# Designing a helical minibinder against CheW

The target is CheW from the Cyanobacteriota/Melainabacteria group, a member of the adaptor family that couples chemoreceptors to the kinase CheA in bacterial chemotaxis. The site consists mostly of β-strands, with a short helical segment and loop residues alongside.

Target sequence: MITRQKTPYLIFAIDDRKLAIELEVVEQVFSAVEITPLEGAPETILGLINVHGAIIVVLNVRKKLDLHQRSIELSDQIIMVNVDDRQLGLLVDDVVEVLQTDPQQFEAMVVPDETPSKPSQARQGFESDNTPIELYDLRNFLSEEEEKQLRQALQTAYKNL

Starting binder, 75 residues: MEELIRLIDRQASRMERQGDRVTADQMIRLGDNVRMLSQYVHDNGLEGDEDTMLLLRMFQVRFQILLIRFGRANQ

Here is the predicted structure of the unmutated complex.
Amino acid sequence: MITRQKTPYLIFAIDDRKLAIELEVVEQVFSAVEITPLEGAPETILGLINVHGAIIVVLNVRKKLDLHQRSIELSDQIIMVNVDDRQLGLLVDDVVEVLQTDPQQFEAMVVPDETPSKPSQARQGFESDNTPIELYDLRNFLSEEEEKQLRQALQTAYKNL
Amino acid sequence: MEELIRLIDRQASRMERQGDRVTADQMIRLGDNVRMLSQYVHDNGLEGDEDTMLLLRMFQVRFQILLIRFGRANQ
Repeated sequence: MITRQKTPYLIFAIDDRKLAIELEVVEQVFSAVEITPLEGAPETILGLINVHGAIIVVLNVRKKLDLHQRSIELSDQIIMVNVDDRQLGLLVDDVVEVLQTDPQQFEAMVVPDETPSKPSQARQGFESDNTPIELYDLRNFLSEEEEKQLRQALQTAYKNL
Repeated sequence: MEELIRLIDRQASRMERQGDRVTADQMIRLGDNVRMLSQYVHDNGLEGDEDTMLLLRMFQVRFQILLIRFGRANQ
């Protein structure tokens, strides 16, 4: 067995951007299915899906990256992840491939979300075939306010079941 | 691993029957890689090894990507 000098990443696409997440947090990828809207949830939440009886919250990656919003398409894909025992779905345009790369060779990248606040911490990335690939950080996807809104919306939805 | 190999073989056969040789060839090669990993794990007693499980997950996700691509081609 070759020793682990490289870490596998799942590469996905949204518009003309390619992003990477560590494969270790990825549980499953599949074609998009109908997402049930969750009333009262923040805009970074698209809604809920049912995966073999488990209710999974689907994140609006396009909203978080401040990209143009559009309706879900049949070609869209869902990446199921588990981060710190929290299962989430990511709606993306395309799941491209799994690449192995040395995480120590990542370069700092300018964060694309340019709110007029403090500069965001530089994100790491690398280049593949003249295309930059950004490392996407799932651990800080939702703000504390968004977490509160999501919890409240889920409690309301549970009561109406 | 044997369950993944069976799924891969079934899907490769399905892809061949529907005339998608490119995706079928990729699926066949994936199956060969999983067979090699399975033999290596068995020969070295590496069931449950962390690096082995990550490699298996990599092959599972690649299988899923190929299934998605096949489904798109048949829309």

The site offers hydrophobic side chains, including target Leu23, Val29, Phe30, Val95 and Val98, along with exposed backbone groups and the acidic Glu24, Asp94 and Glu97. The binder lays its helix 3 across this surface.

Every structure here is computed, and every outcome comes from comparing predicted interfaces, not from measurement. Each mutant is built on and compared with the reference, meaning the best design so far. Substitutions are always in the binder.

## The middle of helix 3

Arg57Pro is predicted to be highly deleterious. In the starting design, binder Arg57 rests against target Leu23 and hydrogen-bonds to the backbone of target Glu24. With proline, the binder has no reliable placement. Proline lacks the amide hydrogen needed within a helix, so it probably distorts helix 3 as well as removing these contacts.

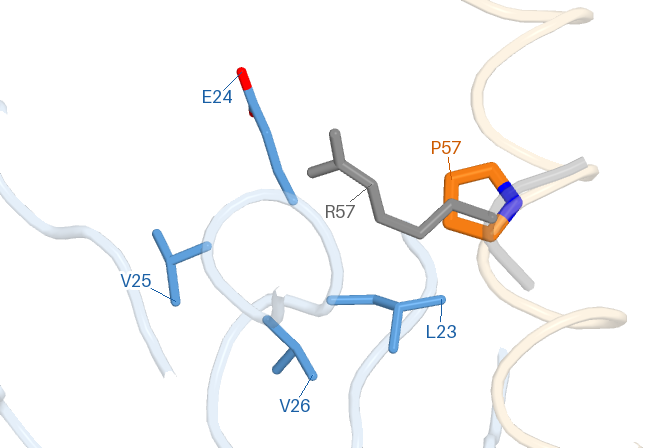
Arg57Pro near target Leu23 and Glu24, with the old side chain in gray, the new one in orange and target residues in blue. Each close-up shows one of several predicted models, with close polar atoms joined by dashes; the text goes by what most predictions agree on, which may be fewer bonds.

Val61Leu makes predicted binding much weaker. Binder Val61 nestles against target Leu23 and Val98, whereas the leucine mutant yields no dependable complex. Both side chains are hydrophobic, which suggests that the particular shape of the compact, β-branched valine matters.

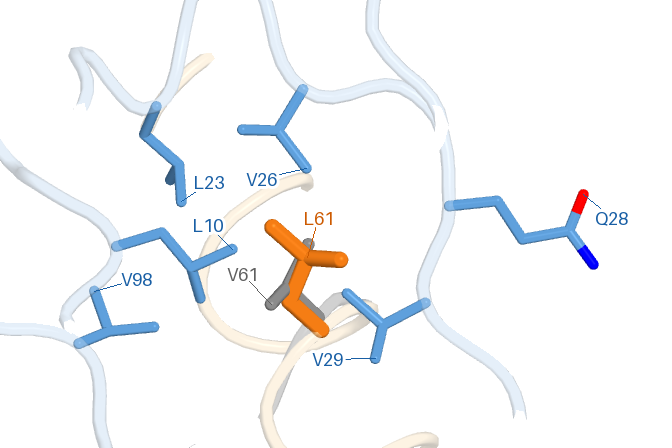
Val61Leu among target Leu10, Leu23, Val29 and Val98.

Val61His is predicted to destabilize the complex severely. The binder's position again becomes uncertain. A flat, polar imidazole is probably a poor substitute for valine against the hydrocarbon of target Leu23 and Val98.

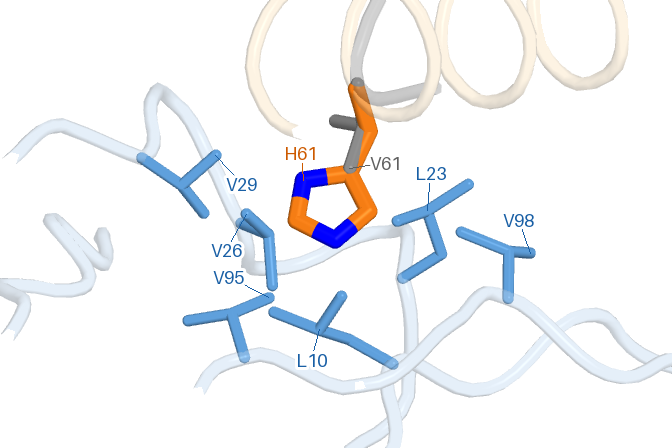
Val61His laid onto the reference pose, near target Leu23, Val29 and Val98.

## The polar edges of the site

Arg72Gln is predicted to be beneficial. Near the end of helix 3, binder Arg72 forms a salt bridge with target Asp94, lies against Ser75 and hydrogen-bonds to the backbone of Ser75 and Asp93. The shorter, neutral glutamine only grazes target Ser75 and Gln77. The contacts do not explain the gain, but they show that a modelled salt bridge can be dispensable. This mutant becomes the reference.

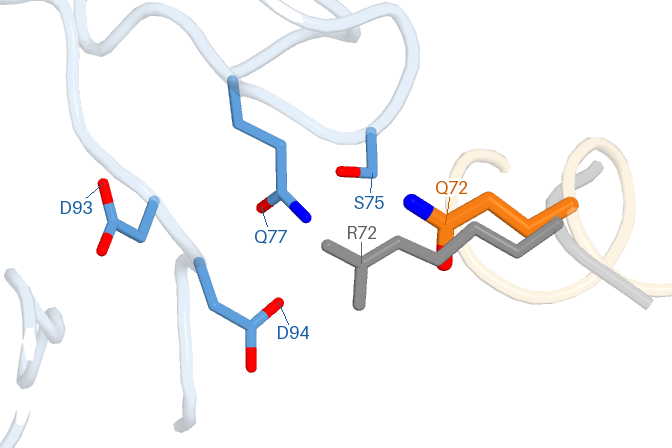
Arg72Gln beside target Ser75, Gln77, Asp93 and Asp94.

With Arg35Glu/Met36Arg/Arg57Lys/Gly71Val, predicted binding is stronger. Binder positions 35 and 36 in helix 2 and 71 in helix 3 make no lasting target contact before or after. In the reference, binder Arg57 touches target Leu23 and hydrogen-bonds to the Val26 backbone. Lysine keeps these interactions, adding packing against target Val26 and a hydrogen bond to the Glu24 backbone, while binder Val61 loses contact with target Val29.

Lysine's ammonium group may fit these backbone carbonyls well, and replacing glycine may stiffen the helix, but neither effect is isolated. All four substitutions are carried forward.

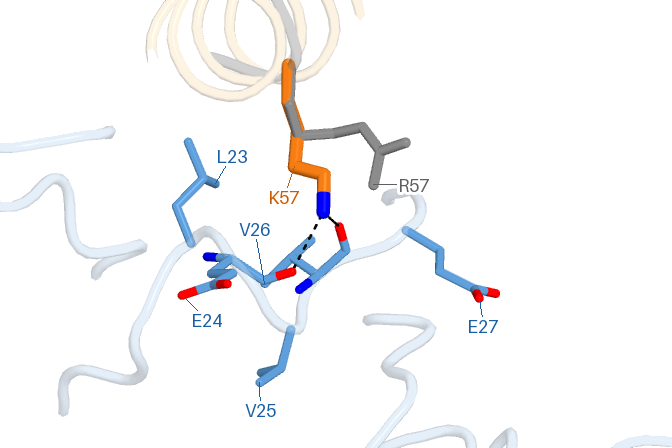
Arg57Lys next to target Leu23, Glu24 and Val26.

## Along the binding face of helix 3

Ile65Leu is predicted to be neutral. Leucine covers target Val95 and Glu97 as isoleucine does, suggesting that this spot accepts either branching pattern. Elsewhere, binder Arg62 loses its packing against target Val98, and binder Gln72 loses a hydrogen bond that it makes to the target Ser75 backbone in the current reference. The reference keeps Ile65.

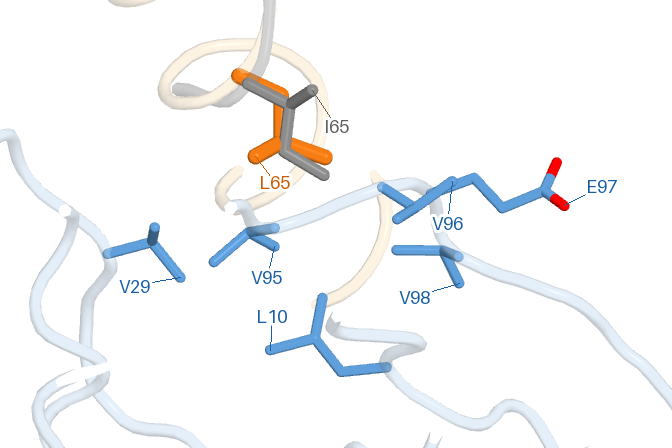
Ile65Leu over target Val95, Val96, Glu97 and Val98.

Glu50Ala/Lys57Ala/Met58Phe/Gln64Ile is predicted to be very damaging. Binder position 50 has no steady partner either way, and Phe58 retains methionine's contacts with target Leu23, Val98 and Gln100. Binder Ala57, however, merely brushes target Leu23 and cannot make lysine's hydrogen bonds. Binder Gln64 lies against target Gln28 and hydrogen-bonds to the Val29 backbone, while isoleucine offers only packing against Val29.

Binder Arg62 and Gln72 also lose their bonds to the target backbone. This broad loss of polar anchoring is a plausible cause, though no single substitution can be blamed.

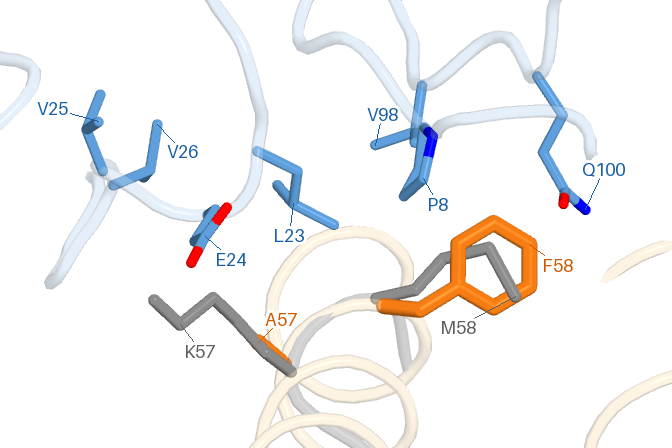
Met58Phe and Lys57Ala with target Leu23, Glu24, Val26, Val98 and Gln100.

For Val61Gln, predicted binding is far weaker. Valine's packing against target Leu23 and Val98 gives way to an ill-defined complex. A flexible amide would probably shed water here without finding good hydrogen-bond partners.

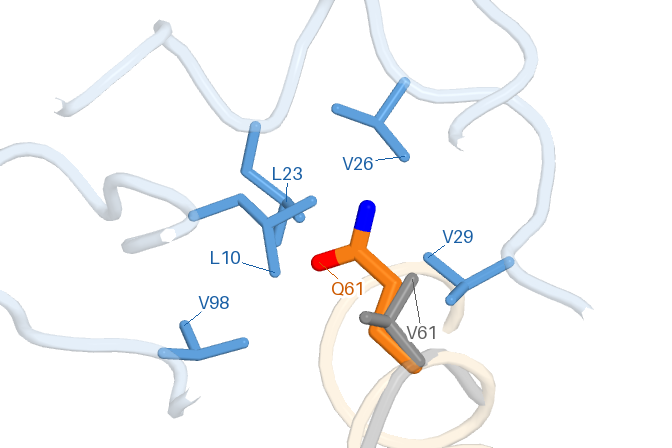
Val61Gln superimposed on the reference pose, near target Leu23, Val29 and Val98.

Asp51Glu/Leu54Asp/Arg62Lys/Ile68Leu is predicted to destabilize the complex. Binder Leu54 covers target Pro8, Leu23 and Glu24, and aspartate gives up all of this. Binder Lys62 still touches target Val98 but lacks arginine's hydrogen bond to its backbone, and binder Lys57 stops packing against target Val26.

There are new contacts too. Binder Glu51 reaches target Ile2, and binder Leu68 adds target Ser31 to isoleucine's partners Val29, Phe30 and Gln77. Binder Gln64 gains packing against target Val29, and binder Gln72 bonds to target Gln77. Losing the hydrophobic cover at position 54 may outweigh these additions, although the effects cannot be separated.

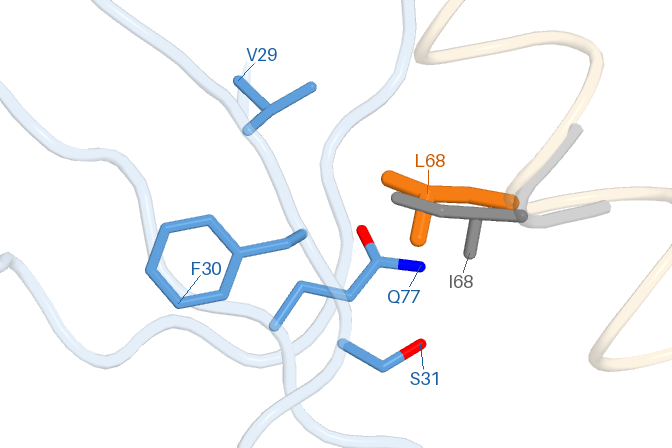
Ile68Leu against target Val29, Phe30, Ser31 and Gln77.

## The patch around target Leu23 and Val98

Arg62Glu is predicted to be deleterious. Arginine lies along target Val98 and hydrogen-bonds to its backbone, whereas glutamate hardly reaches it. The shorter side chain offers less packing, and its negative charge is probably unwelcome near an acidic target surface.

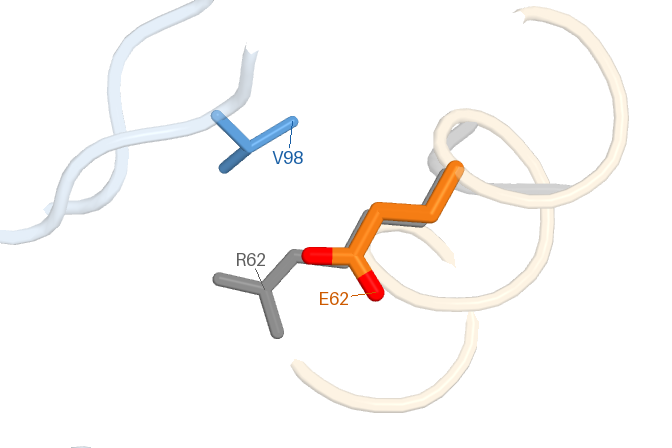
Arg62Glu beside target Val98.

Asp51Leu/Val61Phe/Arg62Leu/Arg69Ile greatly weakens predicted binding. No trustworthy arrangement of the chains emerges. In the reference, binder Asp51 has no steady partner, but Val61 sits on the hydrophobic patch, and Arg62 and Arg69 hydrogen-bond to the backbone of target Val98 and Val96, respectively. Hydrocarbon side chains cannot make such bonds, which may compound the change of shape at position 61.

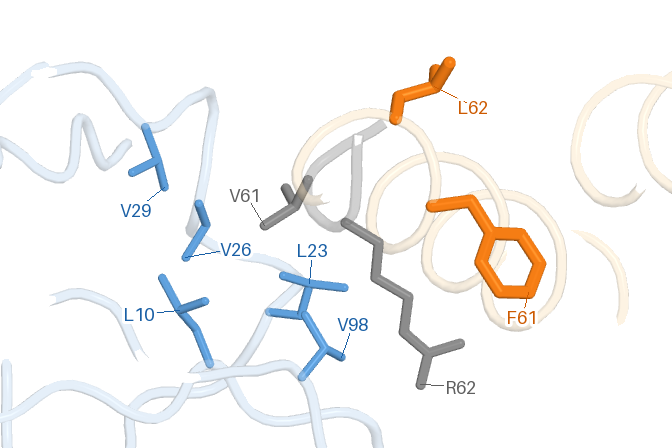
Val61Phe and Arg62Leu laid onto the reference pose, near target Leu23, Val29 and Val98.

Leu54Phe is predicted to be severely damaging. Leucine fits against target Pro8, Leu23 and Glu24, but with phenylalanine the binder cannot be placed with confidence. The rigid ring may be too broad for this spot, so hydrophobicity alone appears insufficient.

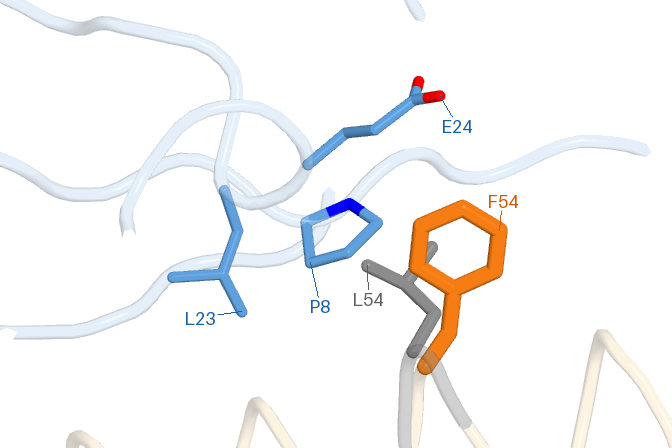
Leu54Phe next to target Pro8, Leu23 and Glu24.

Met58Val/Val61Met/Arg62Ile/Ile68His is predicted to destabilize the complex greatly. The binder finds no well-defined position. The substitutions at 58, 61 and 62 reshape the surface that meets target Val98, while histidine puts a polar ring where isoleucine meets target Val29 and Phe30. Any or all could contribute.

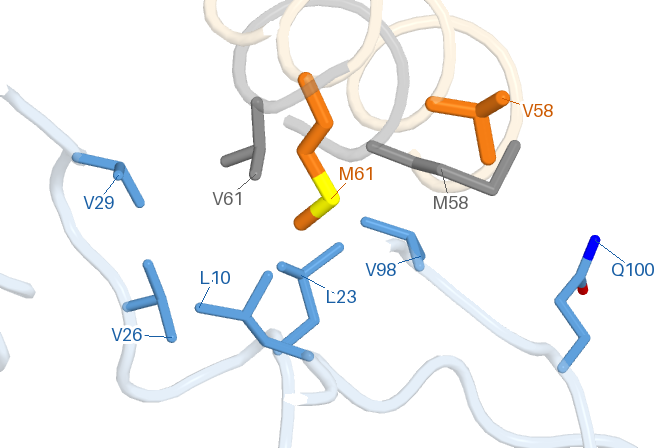
Val61Met and Met58Val overlaid on the reference pose, with target Leu23, Val98 and Gln100.

Val61Phe on its own gives weaker predicted binding. The ring keeps target Leu23 but leaves Val98, reaching instead toward Val26, Glu27, Gln28 and Val29. Binder Lys57 trades packing against target Val26 for a bond to the Leu23 backbone, binder Leu54 loses target Glu24, and binder Arg62 loses its bond to target Val98.

Phenylalanine costs less than the smaller leucine does in its own comparison, so size is not the whole explanation. The ring may find an alternative resting place that partly compensates for losing valine's fit.

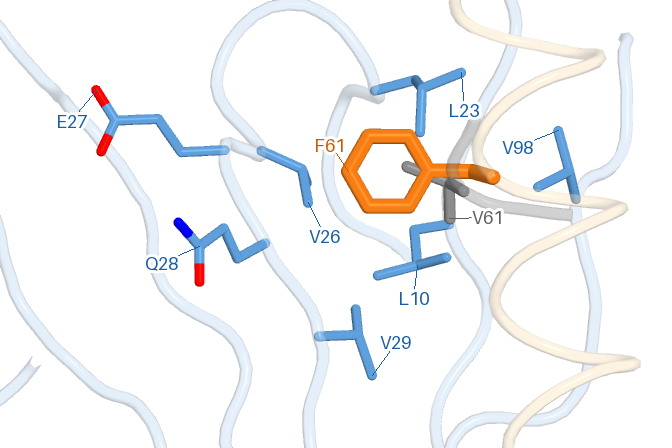
Val61Phe among target Leu23, Val26, Glu27, Gln28, Val29 and Val98.

Glu50Pro/Lys57Arg/Met58Asn/Phe63Tyr is predicted to be damaging. The binder shifts on the target. Its residue 57 leaves target Leu23, Glu24 and Val26 for a salt bridge with Asp94, and its residue 58 leaves target Leu23, Val98 and Gln100 for a hydrogen bond with Gln77. Binder Val61 loses target Val98, binder Arg62 and Arg69 lose their bonds to the target backbone, and positions 50 and 63 remain without steady partners.

Replacing methionine with a short polar residue may release the helix from the hydrophobic patch. Arg57 alone is an unlikely cause of the shift, since the starting design also has it.

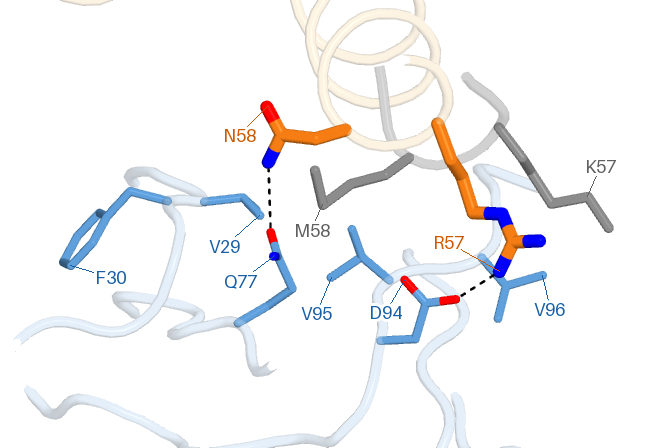
Lys57Arg and Met58Asn near target Gln77 and Asp94, with the old binder laid onto the new pose.

## The isoleucines facing the target strands

With Ile65Thr, predicted binding is much weaker. Isoleucine covers target Val95 and Glu97, while threonine scarcely touches Val95. The loosening spreads: binder Met58 loses target Gln100, and target Val98 loses its packing with binder Val61 and its hydrogen bond from binder Arg62. Because leucine is predicted to be tolerated here and β-branched threonine is not, hydrophobic bulk seems to matter more than branching.

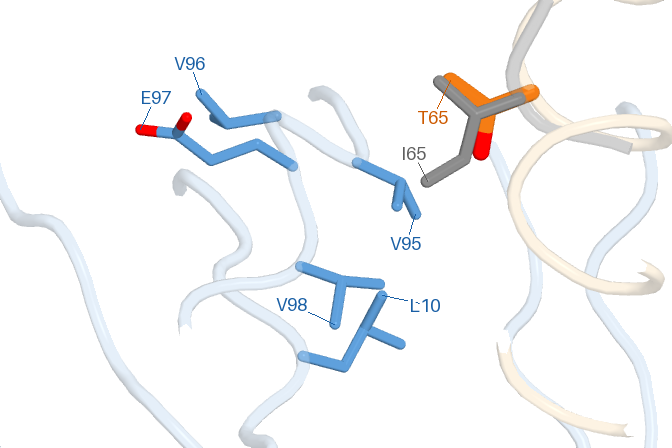
Ile65Thr over target Val95, Glu97 and Val98.

Ile68Glu is predicted to be deleterious. Glutamate keeps contact with target Gln77 and hydrogen-bonds to Ser31, but abandons Val29 and Phe30. Binder Ile65 gains target Val96, while binder Gln64 loses its packing against target Gln28. The new hydrogen bond apparently does not repay the lost hydrophobic contact.

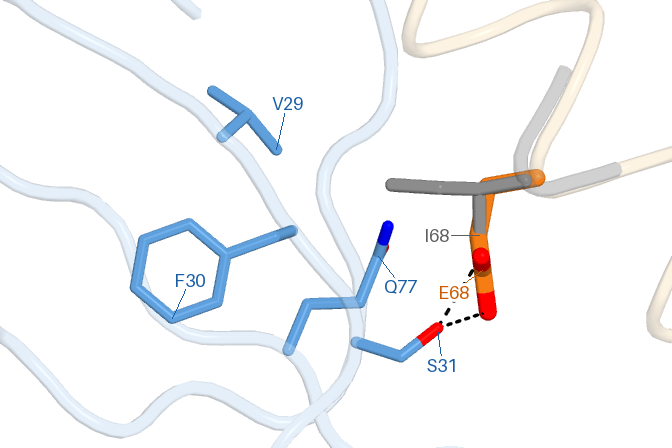
Ile68Glu beside target Val29, Phe30, Ser31 and Gln77.

## Helix 1 and the center of the interface

Leu7Glu is predicted to be highly advantageous. Binder position 7 lies in helix 1, and neither residue there makes a lasting contact with the target. Binder Arg62 and Gln72 actually lose their hydrogen bonds to the backbone of target Val98 and Ser75, so the contacts do not explain the gain. An effect on the binder's own helical bundle is possible but unproven. This mutant becomes the reference.

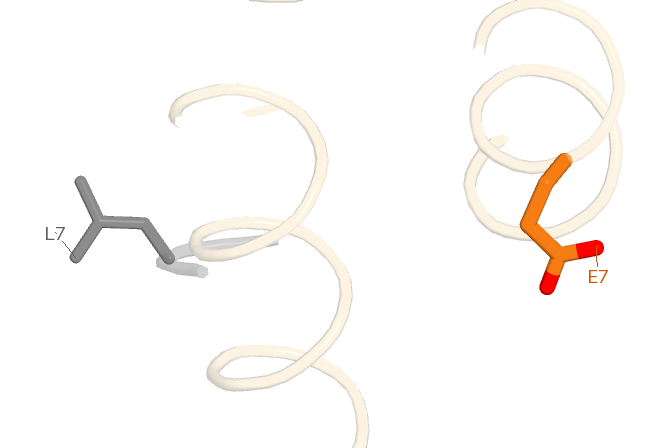
Leu7Glu with the old binder laid onto the new pose and no target residue close enough to draw.

Val61Pro is predicted to be strongly destabilizing for the complex. In the reference, valine meets target Leu23, Val29 and Val98, and with proline no credible bound arrangement remains. Proline probably both spoils this packing and bends helix 3. Valine is retained.

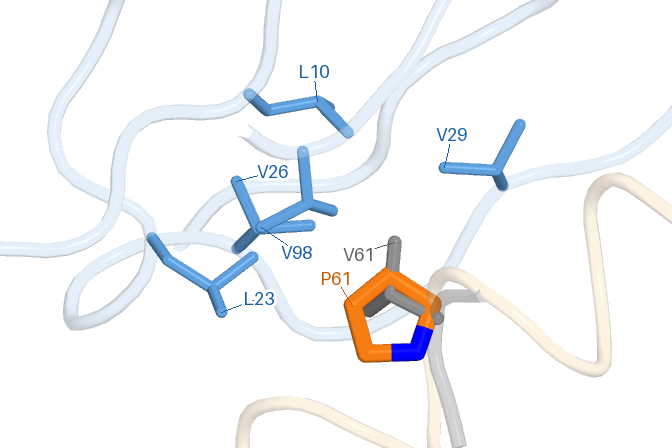
Val61Pro among target Leu23, Val29 and Val98.

## The interface as a whole

The best design carries Leu7Glu/Arg35Glu/Met36Arg/Arg57Lys/Gly71Val/Arg72Gln. Its predicted binding is much stronger than that of the starting design, and its interface is modelled with confidence.

Its sequence: MEELIREIDRQASRMERQGDRVTADQMIRLGDNVERLSQYVHDNGLEGDEDTMLLLKMFQVRFQILLIRFVQANQ

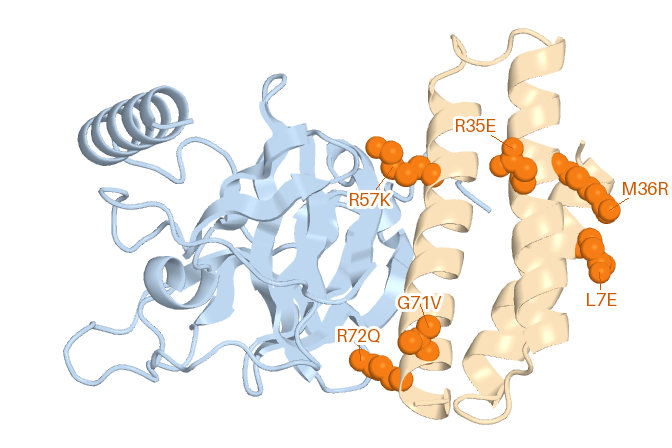
The whole final complex, with the target in pale blue, the binder in pale orange and side chains that differ from the start as orange spheres.

The predictions favor an unbroken helix that presents a hydrophobic stripe to CheW. At its center, binder Val61 meets target Leu23, Val29 and Val98, and outperforms every replacement tried. Binder position 54 prefers leucine to phenylalanine against target Pro8 and Leu23. Position 65 takes isoleucine or leucine over target Val95, and position 68 prefers isoleucine to glutamate against target Val29 and Phe30. Binder Met58 completes the stripe, though it is never varied alone.

Beside the stripe, the favored design uses long polar side chains to reach the target backbone: Lys57 to target Glu24 and Val26, Gln64 to target Val29, and Arg69 to target Val95, with a salt bridge to Asp94. Evidence for their individual roles comes mostly from combined substitutions. Binder position 62 prefers arginine to glutamate, although its hydrogen bond is dispensable. Gln72 and Glu7 are favored in the binder for reasons the contacts do not reveal.

The predictions argue against proline in the middle of helix 3, aromatic rings at binder positions 54 and 61, polar or charged residues within the stripe, and wholesale replacement of the flanking hydrogen-bond donors with hydrophobic side chains.